User: The target is a bacterial SCP2 domain-containing protein.

Target sequence: MADQLVYLSAEWRDEAEKRLKAELEPEKMKRITSSMSNIYTQCPDGKDRYLFFGFRDGRLETLSVGEGEPPEAEFRITGAYDTFARISRAELGSQRALMTGKLKLKGNMVKALKLASIADRLNKVLSTIPASY

Starting nanobody, numbered sequentially along the chain: DVQLVESGGGLVQAGGSLRLSCAASGFTFSNYNMYWGRQAPGKGREWVSGIDYYDGGTAYASSVKGRFTISRDNAKNTLYLQMNNLKPEDTALYYCAKQDFGGPEPEFYWGQGTQVTVSS

Here is the predicted structure of the unmutated complex.
Amino acid sequence: MADQLVYLSAEWRDEAEKRLKAELEPEKMKRITSSMSNIYTQCPDGKDRYLFFGFRDGRLETLSVGEGEPPEAEFRITGAYDTFARISRAELGSQRALMTGKLKLKGNMVKALKLASIADRLNKVLSTIPASY
Amino acid sequence: DVQLVESGGGLVQAGGSLRLSCAASGFTFSNYNMYWGRQAPGKGREWVSGIDYYDGGTAYASSVKGRFTISRDNAKNTLYLQMNNLKPEDTALYYCAKQDFGGPEPEFYWGQGTQVTVSS
Repeated sequence: MADQLVYLSAEWRDEAEKRLKAELEPEKMKRITSSMSNIYTQCPDGKDRYLFFGFRDGRLETLSVGEGEPPEAEFRITGAYDTFARISRAELGSQRALMTGKLKLKGNMVKALKLASIADRLNKVLSTIPASY
Repeated sequence: DVQLVESGGGLVQAGGSLRLSCAASGFTFSNYNMYWGRQAPGKGREWVSGIDYYDGGTAYASSVKGRFTISRDNAKNTLYLQMNNLKPEDTALYYCAKQDFGGPEPEFYWGQGTQVTVSS
């Protein structure tokens, strides 16, 4: 049946982009123009990785994965791979992860709180991807 | 050195209102984002509201948006939370918090809290 995609692989990124572009509605994304880089530590292969999202007018404009220095973003969020994986599976909320210190945010926390529903909506879509971790 | 002292809690019937205050000292209040959080019995602490120090922008948890209003008075070093249309699920210990921008991780300094109890 559906094969599982390796989380943060090129194939996962392609499927994530497809689903996000198809399923996110600009109005429910509050027509944001913003960006964030998730910086993954303690990845299974020992390399730090990033996942970058760029939004324009509520629509996903850019989705990229990579190693090393991420693209500049309005918000930079750092955490362990496992923490991000649980968030991507909708098993842990991003606000709770920030509040408990499992994620570290570089950026304006008041503005991040305004965007929390957007982050939850994004992660709900990602949770539909059959993925291996 | 940093002190945050909440007050204004109490017992109130559903539909009622309360205004919480947080008296701040030990830092330059006007230079910091300020927040309210709460913790209900048997639940973890949750964010309620925040206010940006430089442009006064505000944010609210979805459960309180439209009912609660955060504000600050920089001249009095005081943070406020106006709570209207209170519901039993708003019952919690309410904390004031200061965001620290220094260091390798975000840190929050929390006050001791003020109890809000909403009866049905």

Advisor: All structures and binding changes here are computed predictions, not measurements.

User: The first round changes the binder's glycine 103 to aspartate, glutamate 105 to glycine and proline 106 to isoleucine. What happens?

Advisor: The variant ranks far higher and becomes the working design. The starting nanobody has no reliable placement on the target. Now, in its CDR3 loop, Ile106 forms a backbone-to-backbone hydrogen bond with target Leu105, Gly105 brushes target Lys104, Leu105 and Lys106, and Asp103 has no consistent partner. Replacing proline frees a backbone NH, which may allow pairing with the target strand, but no single edit can take the credit.

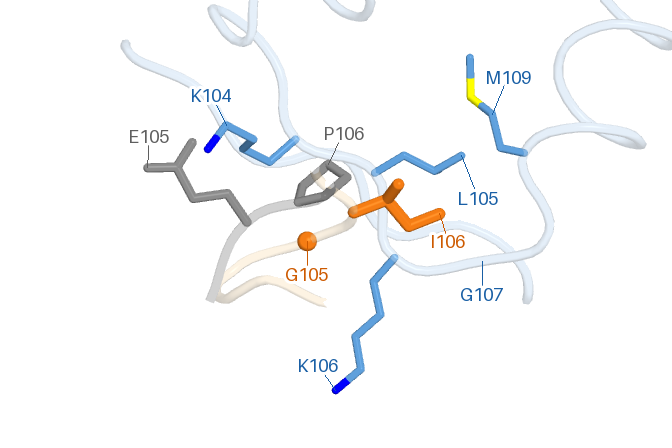
Proline 106 to isoleucine and glutamate 105 to glycine are shown with old side chains gray, new ones orange, and target residues, including Lys104, Leu105 and Lys106, blue. Throughout, dashed lines are the polar contacts of just the one model drawn; the description keeps to bonds found in a majority of the models.

User: What about aspartate 52 to asparagine?

Advisor: Predicted binding is greatly reduced, so Asp52 stays. This CDR2 residue hydrogen-bonds to target Asn108 and rests against target Val110, whereas the variant cannot be placed confidently. The two side chains are similar in size, suggesting that the charge or the pair of acceptor oxygens matters.

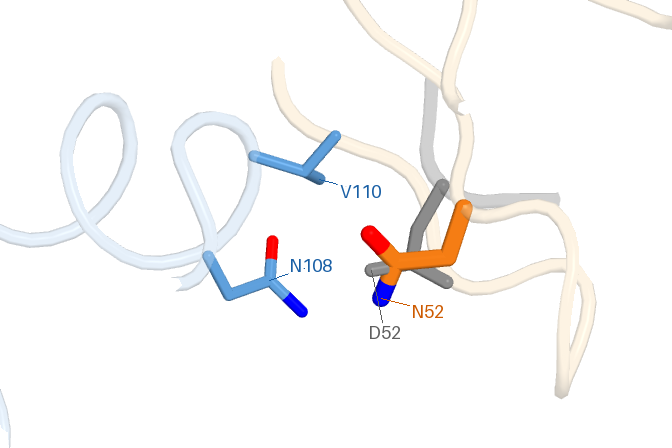
Aspartate 52 to asparagine is shown beside target Asn108 and Val110.

User: And glycine 57 to serine?

Advisor: It ranks higher and joins the working design. Gly57 in CDR2 grazes target Val110, and serine also grazes target Lys114. A small polar group may suit this helix surface, though such faint contacts hardly explain the gain.

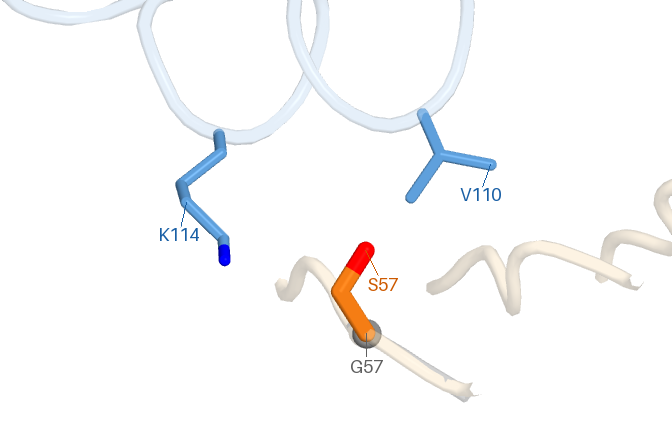
Glycine 57 to serine appears with target Val110 and Lys114.

User: How does glutamate 107 to aspartate fare?

Advisor: It is predicted to bind far more weakly. Glu107 in CDR3 forms a salt bridge with target Lys104, and with aspartate the binder's placement becomes uncertain. The charge is preserved, so the shorter side chain probably lacks the necessary reach.

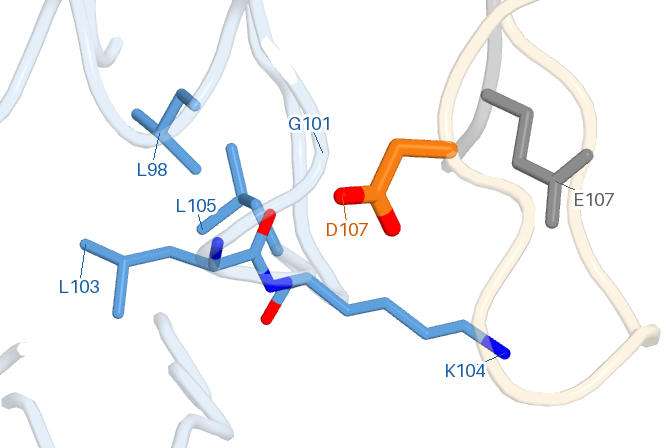
Glutamate 107 to aspartate is drawn near target Leu103, Lys104 and Leu105.

User: What does glutamine 99 to glutamate do?

Advisor: Predicted binding is improved, and the edit is carried forward. Either residue at this CDR3 position only skims target Met109, so the contacts do not explain why the added negative charge helps.

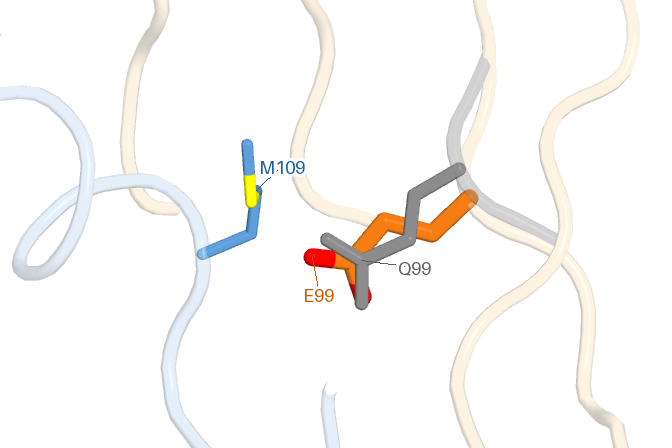
Glutamine 99 to glutamate is shown with target Met109.

User: The next round combines glutamate 99 to threonine, proline 104 to serine and phenylalanine 108 to leucine. How does it rank?

Advisor: Far lower, so all three are dropped. In the working design, Pro104 lies against target Thr78 and Lys104, and Phe108 against target Met109. The variant has no dependable bound position. Losing proline's rigidity, the aromatic surface or Glu99 could each contribute.

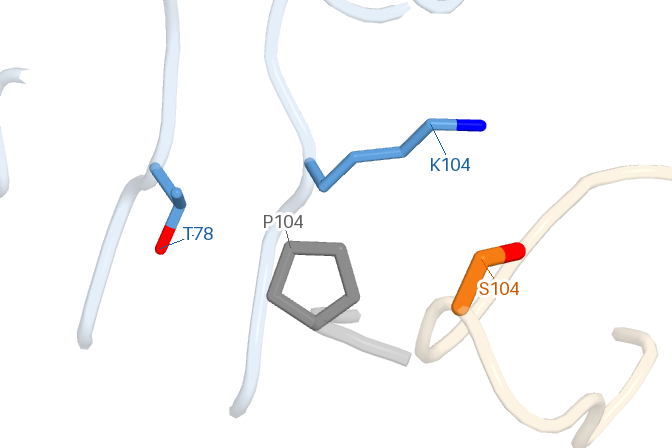
Proline 104 to serine is overlaid on the working design's pose, by target Thr78 and Lys104.

User: And proline 104 to threonine, glycine 105 to aspartate and isoleucine 106 to arginine?

Advisor: This also ranks far lower. The original CDR3 stretch runs along the target strand and bonds to its Leu105, while the variant yields no credible complex. Replacing both proline and glycine may reshape the loop, though their effects cannot be separated from arginine's.

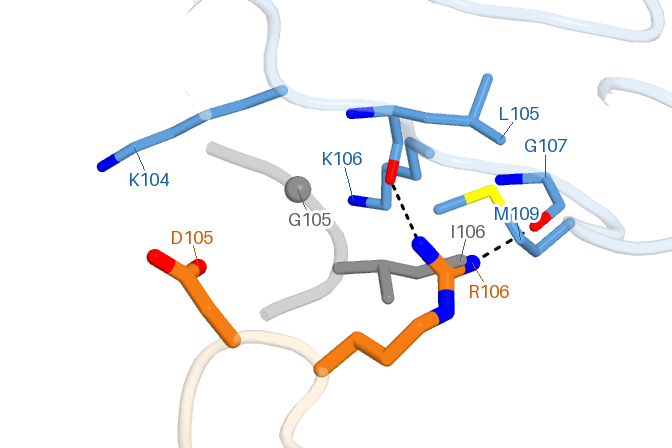
Isoleucine 106 to arginine and glycine 105 to aspartate appear beside target Lys104, Leu105 and Lys106.

User: What about aspartate 52 to asparagine now that the binder has Ser57 and Glu99?

Advisor: Predicted binding is again sharply reduced. Asp52's contacts with target Asn108 and Val110 give way to an uncertain placement, reinforcing the inference that this site prefers a carboxylate.

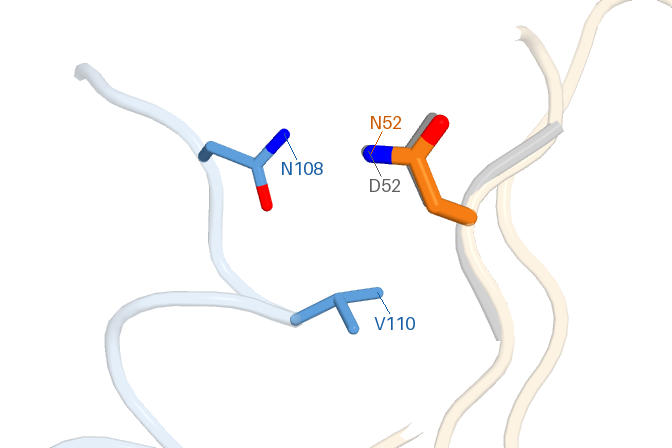
Aspartate 52 to asparagine is superimposed on the working design's pose, near target Asn108 and Val110.

User: How about asparagine 33 to tryptophan?

Advisor: The variant is predicted to bind much more weakly. Asn33 in CDR1 sits against target Val110, and with tryptophan no convincing arrangement emerges. The large indole ring probably has too little room.

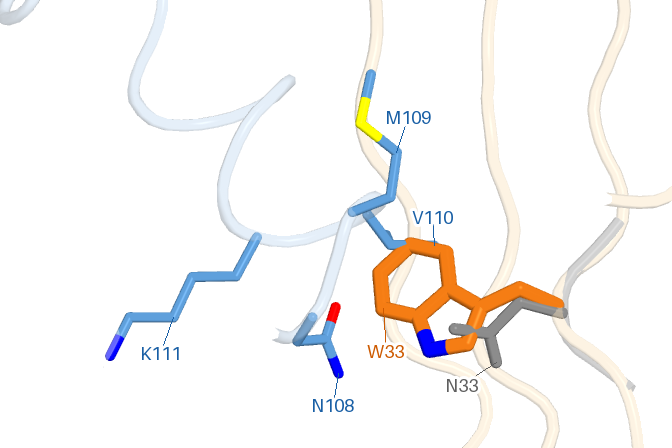
Asparagine 33 to tryptophan is laid onto the working design's pose, beside target Asn108, Met109 and Val110.

User: What if aspartate 52 to asparagine comes with proline 104 to isoleucine and glycine 105 to isoleucine?

Advisor: That ranks far lower. The edits affect both the hydrogen bond to target Asn108 and the packing against target Thr78 and Lys104, and the binder's position is unresolved. Asn52 alone causes a large drop, so this says little about the isoleucines.

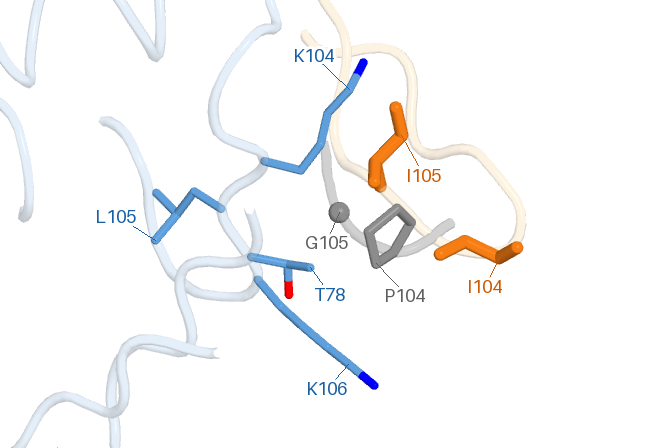
Proline 104 to isoleucine and glycine 105 to isoleucine are overlaid on the working design's pose, near target Thr78, Lys104 and Leu105.

User: And glycine 105 to isoleucine alone?

Advisor: Predicted binding is greatly reduced. Gly105 makes only glancing contact with target Lys104 through Lys106, yet isoleucine leaves no reliable fit. Glycine may permit a backbone shape or close approach that a branched side chain prevents.

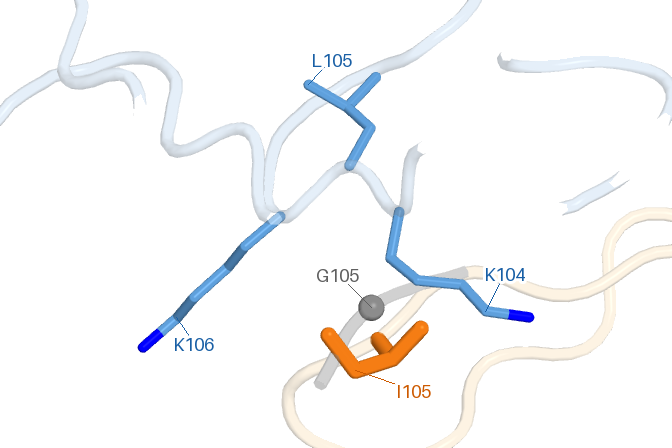
Glycine 105 to isoleucine is drawn with target Lys104, Leu105 and Lys106.

User: What happens with glutamate 107 to glutamine?

Advisor: It ranks much lower. Glutamine still touches target Lys104, but the salt bridge is gone, and binder Ala59 loses its packing against target Val110. Together with the aspartate result, this suggests that position 107 needs both charge and length.

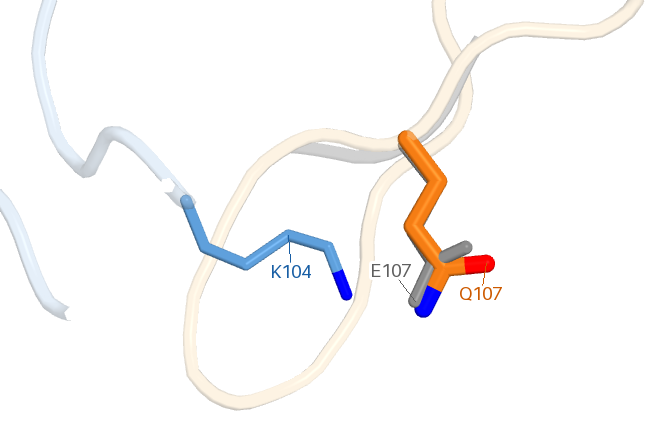
Glutamate 107 to glutamine appears beside target Lys104.

User: And alanine 59 to valine?

Advisor: It is predicted to bind far more weakly. Either CDR2 residue contacts target Val110, Leu113 and Lys114. Binder Ser57 gains a hydrogen bond to target Lys114, and binder Ile106 and Phe108 gain contacts with target Met109 and Met99, respectively. However, the binder's framework loses packing, Arg45 with target Met99 and Trp47 with target Met109. The extra bulk may shift the binder, so new contacts need not mean a better fit.

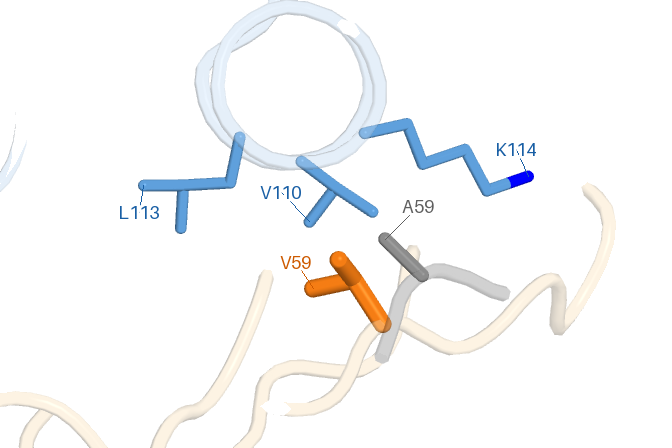
Alanine 59 to valine is shown with target Val110, Leu113 and Lys114.

User: How does tyrosine 35 to asparagine turn out?

Advisor: It ranks far lower. Tyr35 in CDR1 covers target Met109, Val110 and Leu113, and the variant has no trustworthy placement. Small, polar asparagine probably cannot replace the ring on this hydrophobic helix face.

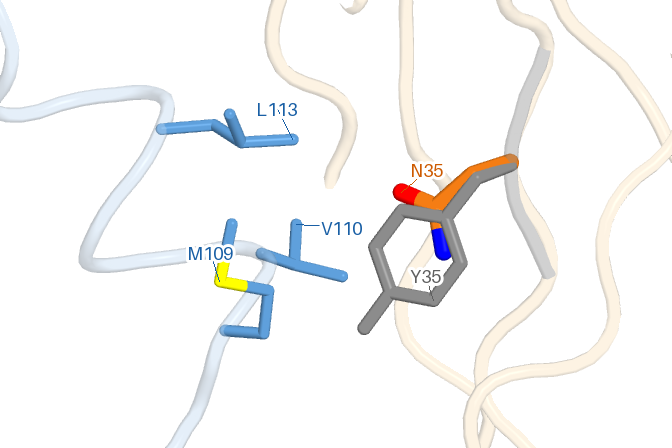
Tyrosine 35 to asparagine is superimposed on the working design's pose, by target Met109, Val110 and Leu113.

User: What about tyrosine 54 to lysine, phenylalanine 101 to tryptophan and isoleucine 106 to proline?

Advisor: Predicted binding is strongly reduced. Binder positions 54 and 101 have no persistent target contact before or after. Pro106 touches target Leu105 without the backbone hydrogen bond, and binder Phe108 loses its packing against target Met109. Proline's missing NH is a plausible cause, though this round does not isolate it.

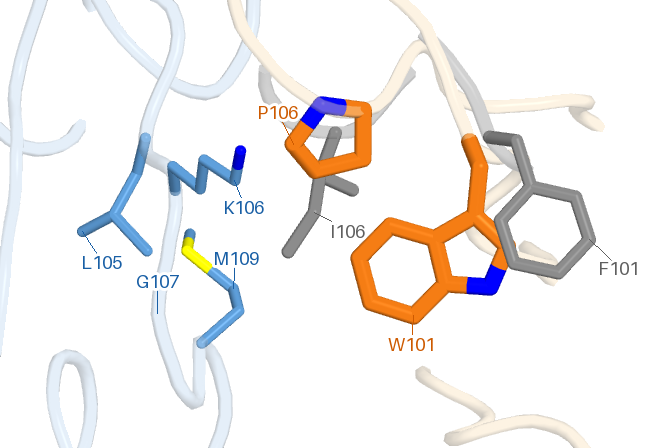
Isoleucine 106 to proline and phenylalanine 101 to tryptophan appear with target Leu105, Lys106 and Met109.

User: And tyrosine 35 to tryptophan, threonine 58 to isoleucine and alanine 59 to valine?

Advisor: The combination ranks far lower. Binder positions 35 and 59 keep their helix partners, while position 58 grazes target Lys114 but no longer Val110. Binder Asn33 and Glu99 gain hydrogen bonds to the target's Asn108 and Met109 backbone, respectively, and binder Ser57 settles against target Lys114. Yet binder Pro104 leaves target Thr78, and the same framework contacts disappear as with Val59 alone. Valine may therefore explain the drop, leaving tryptophan's effect unclear.

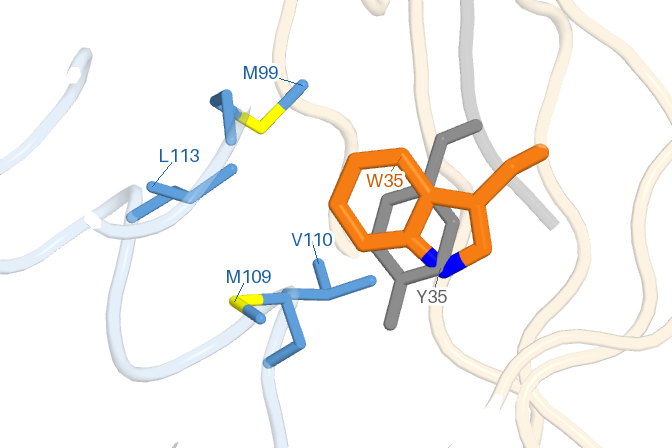
Tyrosine 35 to tryptophan is drawn among target Met99, Met109, Val110 and Leu113.

User: Which design ranks highest overall?

Advisor: The working design carrying Ser57, Glu99, Asp103, Gly105 and Ile106. It ranks far higher than the start and has a confidently predicted interface.

Final sequence: DVQLVESGGGLVQAGGSLRLSCAASGFTFSNYNMYWGRQAPGKGREWVSGIDYYDGSTAYASSVKGRFTISRDNAKNTLYLQMNNLKPEDTALYYCAKEDFGDPGIEFYWGQGTQVTVSS

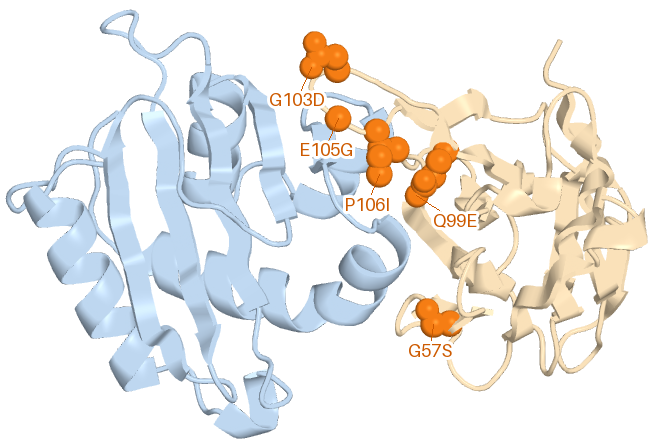
The final complex shows the target in pale blue, the binder in pale orange and the side chains that differ from the start as orange spheres.

User: What does this target want from a binder?

Advisor: The predictions favor aromatic cover for the target's hydrophobic Met99, Met109, Val110 and Leu113, supplied by binder Tyr35, Trp47, Phe108 and Trp110, with Arg45 alongside. The framework residues among these are never edited, so their role rests on modelled contacts. Beside target Val110, the preference is for compact binder residues, Asn33 and Ala59.

Along the target strand, the predictions favor binder Pro104, a glycine at 105 and a residue at 106 whose backbone can bond to target Leu105. They also favor two particular acids: binder Asp52 for target Asn108, and binder Glu107 for target Lys104. The binder's Ser57 and Glu99 improve predicted binding despite little contact.

On the binder, the predictions argue against adding bulk at 33, 59 or 105, neutralizing 52 or 107, shortening 107, making 35 small and polar and, less certainly, putting proline at 106.